# Design review: an antibody Fv against a Ner winged helix-turn-helix protein

The starting design was an antibody Fv modelled against a largely helical surface of a Ner winged helix-turn-helix DNA-binding domain-containing protein from Pseudomonadota.

Target sequence: MRQHQRIKASLQLRGTSLSAIARQLEVRASTVTTVSQGLRRSERIESAIAGALGLAPRDLWPERYQQRTEGEAPQ

Starting design: VH: QVQLVQSGAEVKKPGASVKVSCKASGYTFTDTAMHWVRQAPGQGLEWMGYILPLLGLTNYHQNFKDRVTMTRDTSISTAYMELSRLRSDDTAVYYCARQDLRRRYGNHFDPWGQGTTVTVSS VL: DIVMSQSPSSLSASVGDRVTITCKSSQSLYISFTKRDLLAWYQQKPGKSPKLLIYWASTRESGVPDRFSGSGSGTDFTLTISSLQPEDFATYYCQQSEGPPTFGQGTKLEIK

Structure prediction before any mutation:
């Protein structure tokens, strides 16, 4: 919830919005909002939100994008 | 060796359109944002917008929103910028520039393409 | 848009000199979301594309000589070249990316 408000504010600073992303992806604005809030998962929408902020999805939602490879240490 | 190679110089008449290409190599094209920046002769740098190649998502500066279209072809790792209704003050060098989305908060540009000179004259 | 005001517009200096270029933003570039000043410095030589020197206000890009340093936070930022070399004569730009990217107008550094 707190992260969702930060995402909205940061998108606005960068001249875009969750609704602008929704229009370009041709999905409902409520779907993008729900993903941003953490109430729904979509790698496609998560990648769009993170990319619009200049980030990878794991920078916004580290618990969702944990990657484990043999021998790799946690960060 | 990360490389951005742009299409060659263009000479255009007012009212025409130009489409500049930017071919990427040496990295995963869809892990980045591609920005377009122009520089008029003897002037500074002006950001035009970006495309996110993974999904084709764009964000244009308001000054260009009605005239610019940014696209990409992921099969050949190439981004495109098309500017329509050209005016003489659109004469500039047009650069593509990479933002690496895998670097946390790496909102800077590295590398830049070599630039494409577009001259608009009657 | 966040306006970036760069000073001076041009500067003459000799090899070995210490040079300071300043960049001021119309609003703070420190955002609690990123916890970074998203300010970068670029070098551009005539006929060439810009080359990244500094990001996050003070972090040197790999391969950039130690004589280049960045400092500042919030609205006031500085690029310092501690001992000019012949290859340093170029135009320098600051850039913010907290909002839609904007650049300072540039500082042309010339041989005295």
């Amino acid at each position: 919830m707190r992260q969702h408000q930060r995402i909205k504010a940061s998108l606005q600073l960068r001249g875009t919005s969750l609704s602008a992303i929704a229009r370009q992806l041709e999905v409902r604005a409520s779907t993008v909002t729900t993903v941003s809030q953490g109430l729904r998962r979509s790698e496609r929408i998560e990648s769009a939100i993170a990319g619009a902020l200049g980030l990878a999805p794991r920078d916004l939602w580290p618990e969702r994008y944990q990657q484990r490879t043999e021998g790799e240490a946690p960060q | 060796q990360v490389q951005l190679v742009q299409s060659g110089a263009e000479v255009k008449k007012p009212g025409a359109s130009v489409k500049v290409s930017c071919k990427a190599s040496g990295y995963t094209f869809t892990d980045t944002a591609m920005h377009w920046v122009r520089q008029a002769p003897g002037q500074g740098l002006e950001w035009m917008g970006y495309i996110l190649p993974l999904l084709g998502l764009t964000n244009y500066h308001q000054n260009f929103k009605d005239r610019v279209t940014m696209t990409r072809d992921t099969s050949i790792s190439t981004a495109y910028m098309e500017l329509s209704r050209l005016r003489s003050d659109d004469t500039a060098v047009y650069y593509c520039a990479r933002q690496d989305l895998r670097r946390r908060y790496g909102n800077h540009f590295d590398p830049w393409g070599q630039g494409t000179t577009v001259t608009v004259s009657s | 848009d966040i306006v970036m005001s760069q000073s001076p517009s041009s500067l003459s200096a000799s090899v070995g000199d210490r040079v300071t270029i300043t960049c001021k933003s119309s609003q703070s570039l420190y955002i609690s979301f990123t916890k970074r000043d998203l300010l970068a410095w670029y070098q551009q030589k005539p006929g060439k594309s810009p080359k990244l020197l500094i990001y996050w206000a003070s972090t040197r890009e790999s391969g950039v000589p130690d004589r280049f340093s960045g400092s500042g936070s919030g609205t006031d930022f500085t690029l310092t070249i501690s001992s000019l070399q012949p290859e340093d004569f170029a135009t320098y730009y600051c850039q913010q990316s907290e909002g839609p990217p904007t650049f300072g107008q540039g500082t042309k550094l010339e041989i005295k």

Residues are numbered sequentially along each chain. In CDR-H2, heavy L52 lay against target G51, heavy L55 against target L25, R44 and A48, and heavy L57 against target I21. Heavy T58 hydrogen-bonded to target Q24, and heavy N59 to the backbone of target R14. In CDR-H3, heavy L101 and Y105 met target G54 and L55, respectively. Light F33 sat among target R6, S10, L55 and L60, while light P100 rested on target R14.

Nothing was measured in a lab: all structures and outcomes here were computed.

## 1. Heavy L101I and Y105R

With heavy L101I and Y105R, the target was predicted to be held about as tightly as by the starting design, the initial reference. In CDR-H3, the isoleucine kept the contact with target G54 and added a main-chain hydrogen bond to target A56. The arginine lost the tyrosine's packing against target L55. Gain and loss may have cancelled, or neither mattered much. The reference was unchanged.

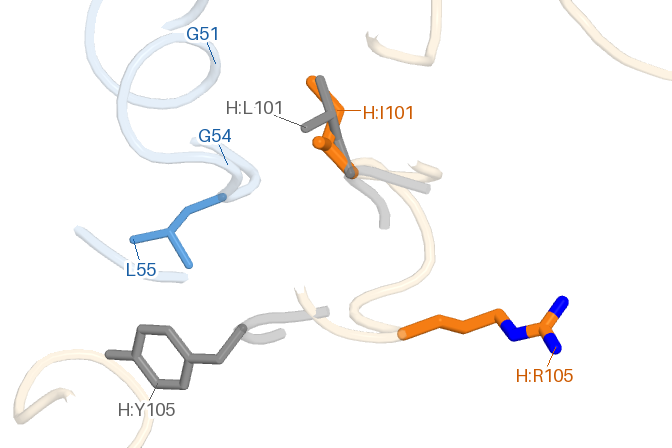
Heavy L101I and Y105R, with old side chains in gray, new ones in orange, and target G51, G54 and L55 in blue. Only one of the repeated predictions is pictured each time, with dashes for its possible hydrogen bonds; the text counts only contacts that most of the models share.

## 2. Light P100A

Predicted affinity rose sharply following light P100A. Like the proline, this CDR-L3 alanine lay against target R14, but it also formed a backbone-to-backbone hydrogen bond with target L13. Proline has no amide hydrogen to donate, so freeing that backbone group plausibly explained the gain. Light I2 also came to rest on target L13, and light F33 on target I7. This mutant became the reference.

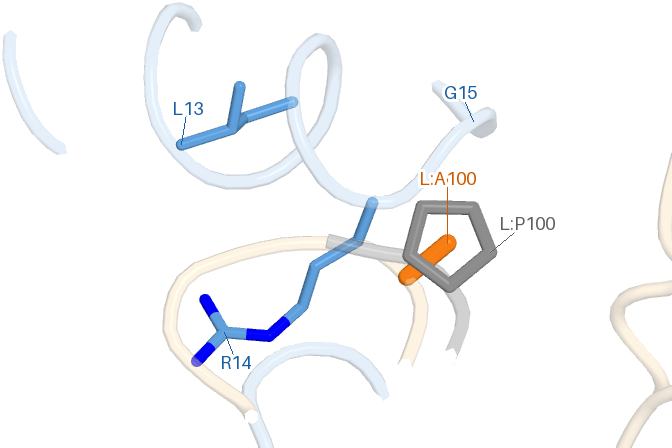
Light P100A beside target L13, R14 and G15.

## 3. Heavy L54D

The heavy L54D mutant had lower computed affinity than the reference. The CDR-H2 leucine had only grazed target S47, and the aspartate made no lasting contact. Nearby, heavy L57 lost its contact with target A48, suggesting that a charge here unsettled the loop's hydrophobic packing. The mutation was dropped.

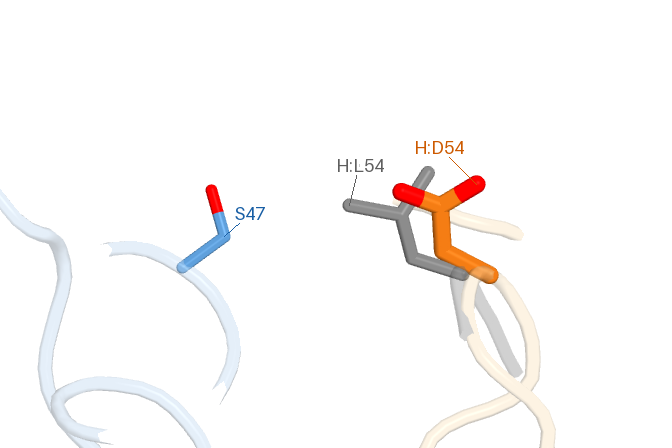
Heavy L54D with target S47.

## 4. Heavy Y50W and light G99D

When heavy Y50W and light G99D were introduced, binding was predicted to weaken greatly. Heavy Y50 in CDR-H2 had hydrogen-bonded to the backbone of target A52, and light G99 in CDR-L3 had brushed target L13 and R14. The mutant could not be placed reliably on the target. Tryptophan lacks the tyrosine hydroxyl, and aspartate adds bulk and charge where there had been no side chain, so either could have been responsible. Neither was kept.

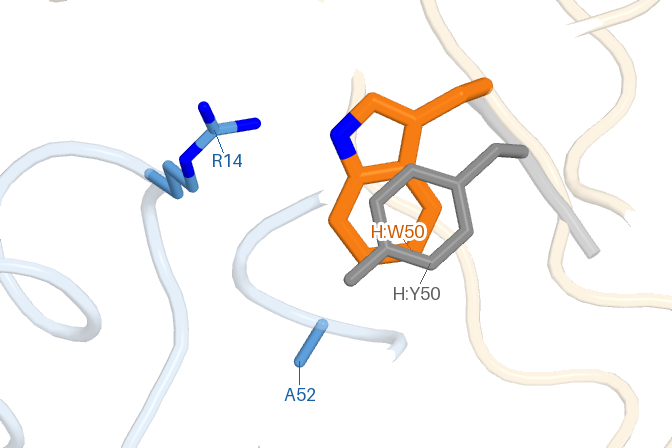
Heavy Y50W with target R14 and A52.

## 5. Heavy L52I and R104S

The pairing of heavy L52I and R104S was modelled as a strongly affinity-reducing change. The CDR-H2 isoleucine still touched target G51, while in CDR-H3 a salt bridge to target D59 gave way to serine hydrogen bonds with target R58 and D59. Heavy Q99, L101 and Y105 gained contacts with target G54, G51 and D59, respectively, but heavy L55 lost target R44. The missing charge pair or the altered branching in CDR-H2 may have outweighed those additions. The reference stood.

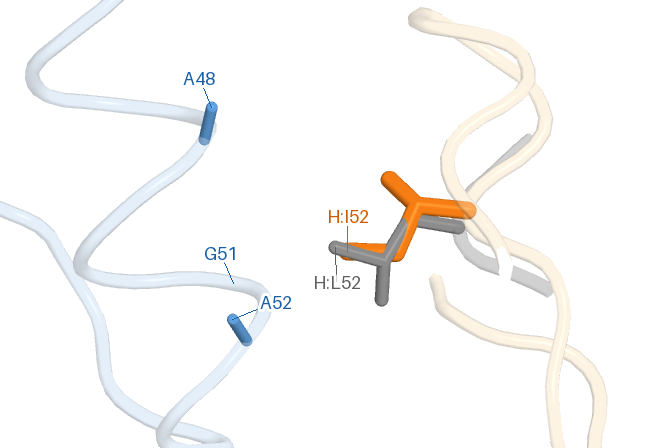
Heavy L52I with target A48, G51 and A52.

## 6. Light W56G and S97T

With light W56G and S97T, the Fv was expected to hold the target more tightly. Neither tryptophan nor glycine at light 56, in CDR-L2, engaged the target steadily, and light 97 in CDR-L3 kept its backbone hydrogen bond to target R14. The new contacts came from heavy N107, which hydrogen-bonded to target R14 and lay against target G54. The benefit therefore seemed indirect, perhaps through the seating of CDR-H3, and could not be assigned to either mutation. Both entered the reference.

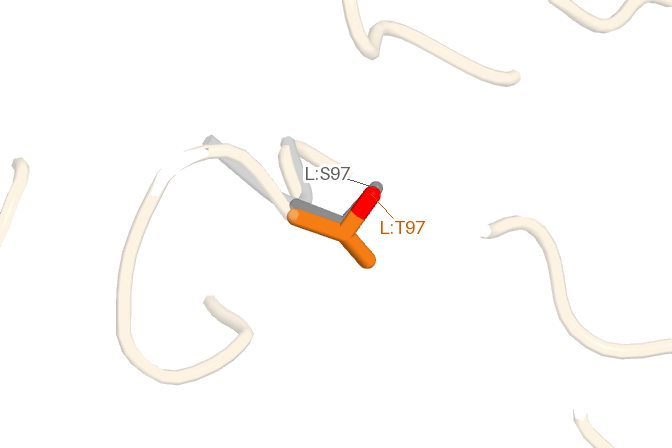
Light S97T, with no target residue near enough to be drawn.

## 7. Heavy N59G and L101I

Computed affinity fell steeply following heavy N59G and L101I. The glycine removed the CDR-H2 hydrogen bond to the backbone of target R14. Heavy 101 exchanged its contact with target G54 for packing on target A56 and a backbone bond to target R58, while heavy Q99 took up G54. Heavy L57 lost target I21, and hydrogen bonds from heavy T58 to target Q24 and heavy N107 to target R14 disappeared. Since L101I had been tolerated in mutant 1, N59G was the likelier cause, though it was not tested alone. Both were discarded.

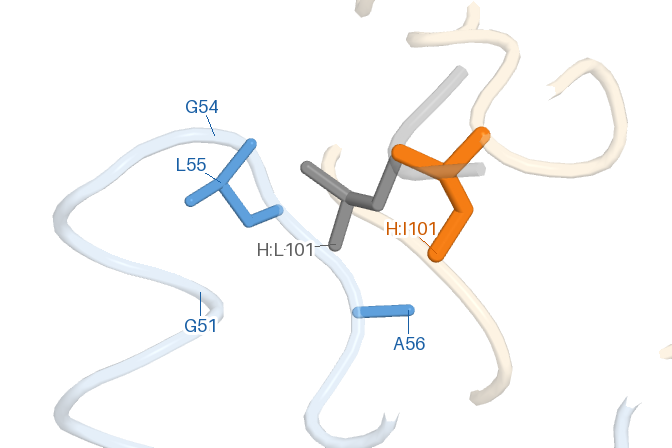
Heavy L101I with target G51, G54, L55 and A56.

## 8. Heavy T58A

The heavy T58A mutant had far lower predicted affinity than the reference. This CDR-H2 threonine had hydrogen-bonded to target Q24 through both backbone and side chain. Alanine is smaller, lacks the hydroxyl and favors different backbone shapes, but no dependable arrangement of the complex emerged to show which difference mattered. Threonine was retained.

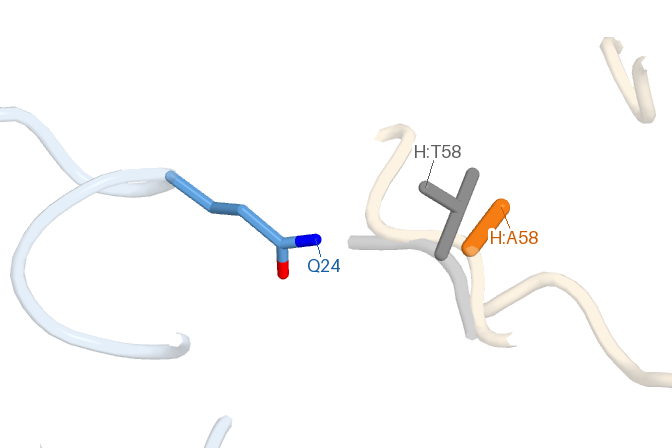
Heavy T58A with target Q24.

## 9. Light I31F

When light I31F was introduced, binding was predicted to improve. The CDR-L1 isoleucine had scarcely reached target R14, whereas phenylalanine packed against both target R14 and L55. Its longer, flat side chain probably suited a surface formed by an arginine and a leucine, either of which can lie against an aromatic ring. This mutant became the reference.

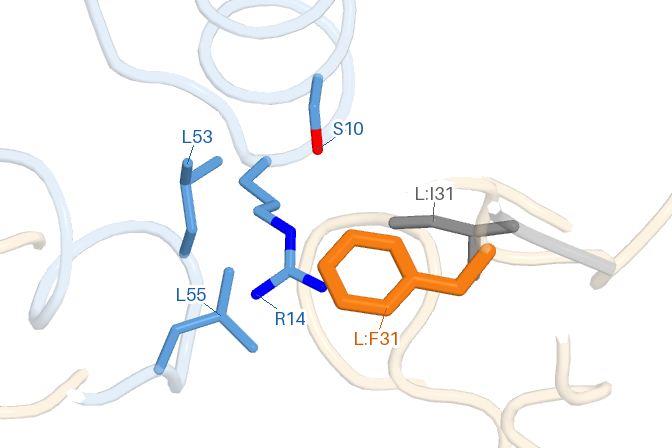
Light I31F with target S10, R14, L53 and L55.

## 10. Light T97L

Light T97L was modelled as an affinity-neutral change. Leucine preserved the hydrogen bond from this CDR-L3 position to target R14. That bond used the binder's backbone, which probably explained why a larger, nonpolar side chain made little difference. The reference kept threonine.

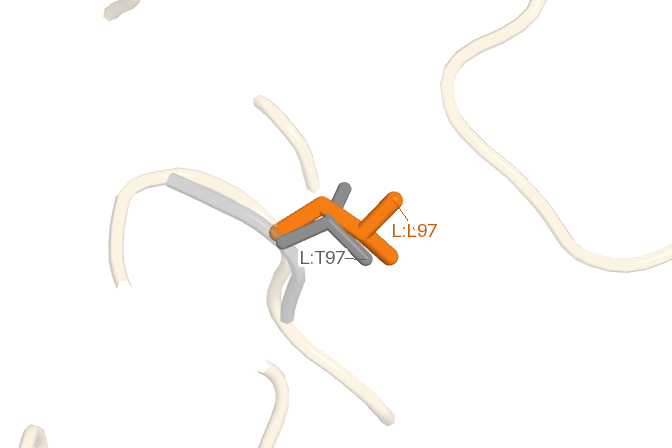
Light T97L, with no target residue close enough to appear.

## 11. Heavy L101V and light S32A

With heavy L101V and light S32A, the predicted hold on the target was about equally tight. Heavy 101 had no stable target contact in this reference, and valine added none. In CDR-L1, light S32 had hydrogen-bonded to target R6 through backbone and side chain, while alanine only skimmed it. Those bonds apparently contributed little, perhaps because water could replace them. Neither mutation was carried forward.

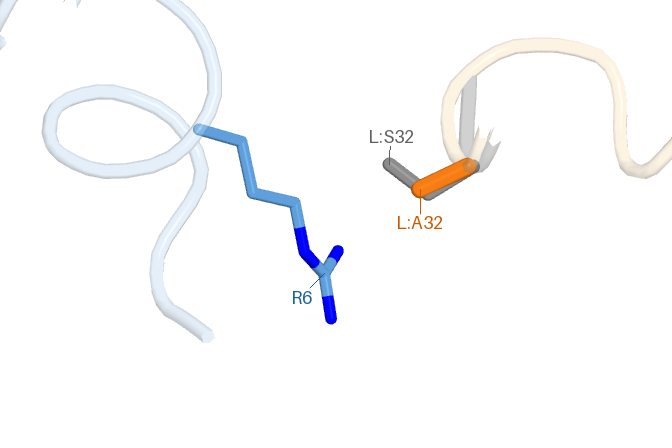
Light S32A with target R6.

## 12. Heavy T58L and light T97V

Predicted affinity was maintained following heavy T58L and light T97V. The leucine lost the side-chain hydrogen bond to target Q24 but kept the backbone one. The valine retained the backbone bond to target R14, and light F33 gained a contact with target Q3. A hydroxyl at heavy 58 thus appeared dispensable here, making its loss an incomplete explanation for mutant 8. The reference did not change.

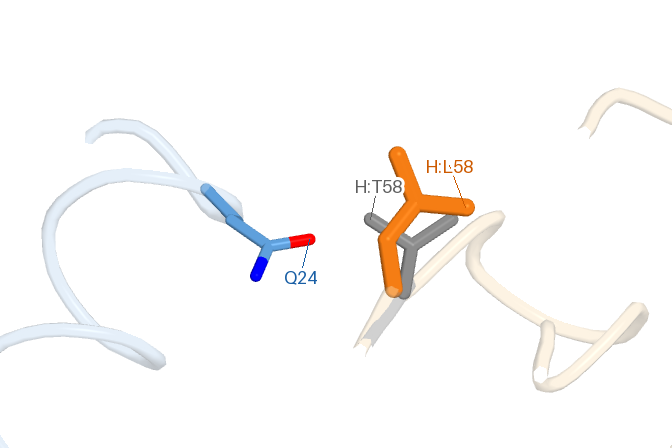
Heavy T58L with target Q24.

## 13. Heavy L55M and T58S

The mutant carrying heavy L55M and T58S roughly matched the reference in computed affinity. Methionine stayed against target L25 and A48 and traded target R44 for S47. Serine reproduced the threonine's hydrogen bonding to target Q24. Both CDR-H2 mutations conserved the local chemistry, which likely accounted for the result, and neither was adopted.

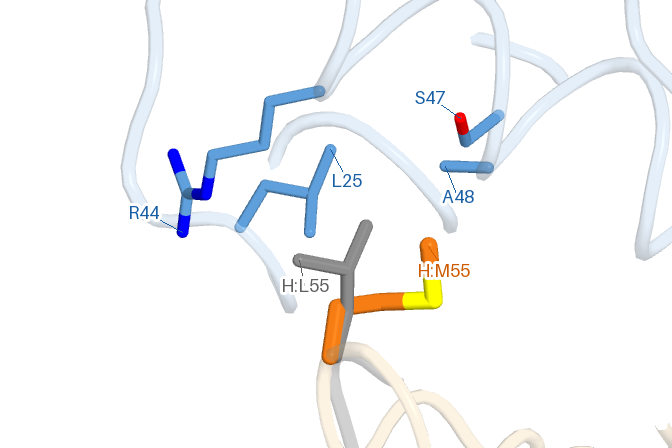
Heavy L55M with target L25, R44, S47 and A48.

## 14. Heavy L101V

When heavy L101V was introduced alone, binding was expected to stay about the same. Neither leucine nor valine at this CDR-H3 position made persistent contact with the target, so shortening the side chain presumably cost nothing, in line with mutant 11. Leucine remained.

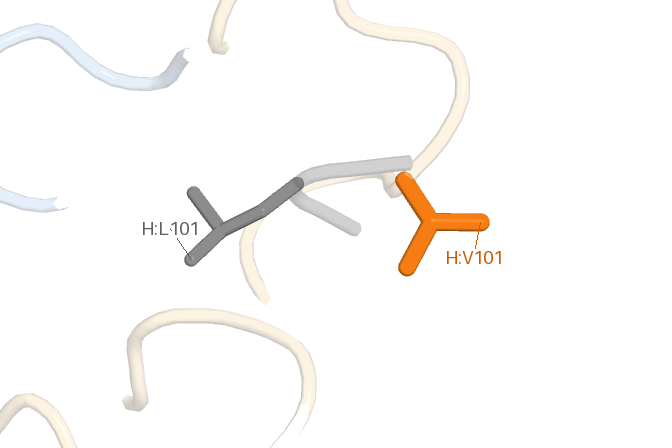
Heavy L101V, with the old binder laid onto the new pose and no target residue near enough to be drawn.

## 15. Heavy R103Q

Heavy R103Q was predicted to be an affinity-neutral change. The CDR-H3 arginine had no regular partner on the target, and the glutamine found none, suggesting that the charge did little for the interface. The reference was kept.

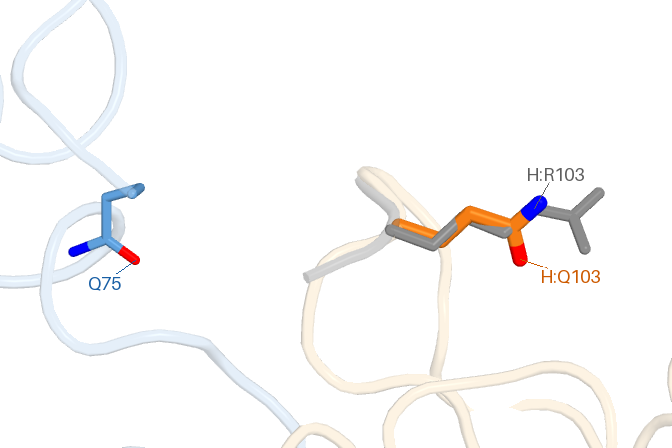
Heavy R103Q with target Q75.

## 16. Heavy L57W

With heavy L57W, the target was predicted to be held more weakly. The CDR-H2 leucine had fitted against target Q24, L25 and A48, whereas tryptophan spread across target T16, I21, Q24 and A52. Although light F33 gained target Q3, heavy L55 lost target L25 and R44, and light I2 lost target L13. The bulky ring seemed to make its contacts at the expense of the existing fit. The mutation was not kept.

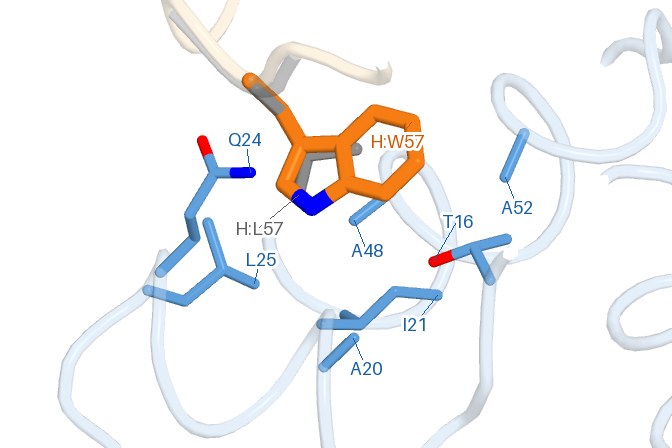
Heavy L57W among target T16, A20, I21, Q24, L25, A48 and A52.

## The final design

The best design was mutant 9, which carried light I31F, W56G, S97T and P100A with the original heavy chain. Its interface was modelled with confidence, and its predicted binding was far stronger than that of the starting design.

Final design: VH: QVQLVQSGAEVKKPGASVKVSCKASGYTFTDTAMHWVRQAPGQGLEWMGYILPLLGLTNYHQNFKDRVTMTRDTSISTAYMELSRLRSDDTAVYYCARQDLRRRYGNHFDPWGQGTTVTVSS VL: DIVMSQSPSSLSASVGDRVTITCKSSQSLYFSFTKRDLLAWYQQKPGKSPKLLIYGASTRESGVPDRFSGSGSGTDFTLTISSLQPEDFATYYCQQTEGAPTFGQGTKLEIK

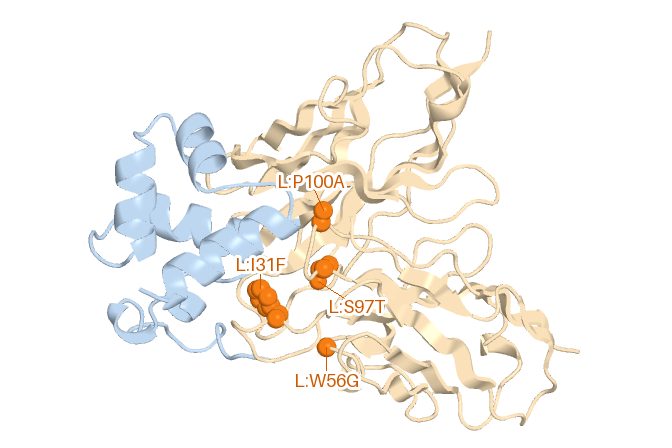
The whole final complex, with the target in pale blue, the binder in pale orange and side chains that differ from the start as orange spheres.

## What this target wants from a binder

The predictions favored a binder that surrounded target L13 and R14. Light A100 offered a small side chain and a backbone able to bond with L13, and light F31 laid an aromatic ring against target R14 and L55. Each improved predicted binding as a single mutation. The backbones of light 97 and E98 and the polar heavy N59 added hydrogen bonds to R14, with threonine, leucine or valine all serving at light 97. Nearby, the aromatic light F33 covered target R6, I7, L53, L55 and L60, though it was never varied.

On the target helices bearing Q24, L25, A48 and G51, the predictions favored medium-sized hydrophobic side chains: leucine at heavy 52 and 57, and leucine or methionine at heavy 55. Threonine, serine and leucine at heavy 58 all kept a backbone bond to target Q24, the latter two in paired mutants. Heavy 101, heavy 103 and light 32 appeared more forgiving.

The predictions argued against proline at light 100, aspartate at heavy 54, tryptophan at heavy 57 and alanine at heavy 58. Heavy Y50W, L52I, N59G and R104S and light G99D also warranted caution, although each was seen only within a damaging pair. Overall, added contacts tended to help predicted binding only when the CDR-H2 packing and the hydrogen bonds around target R14 stayed intact.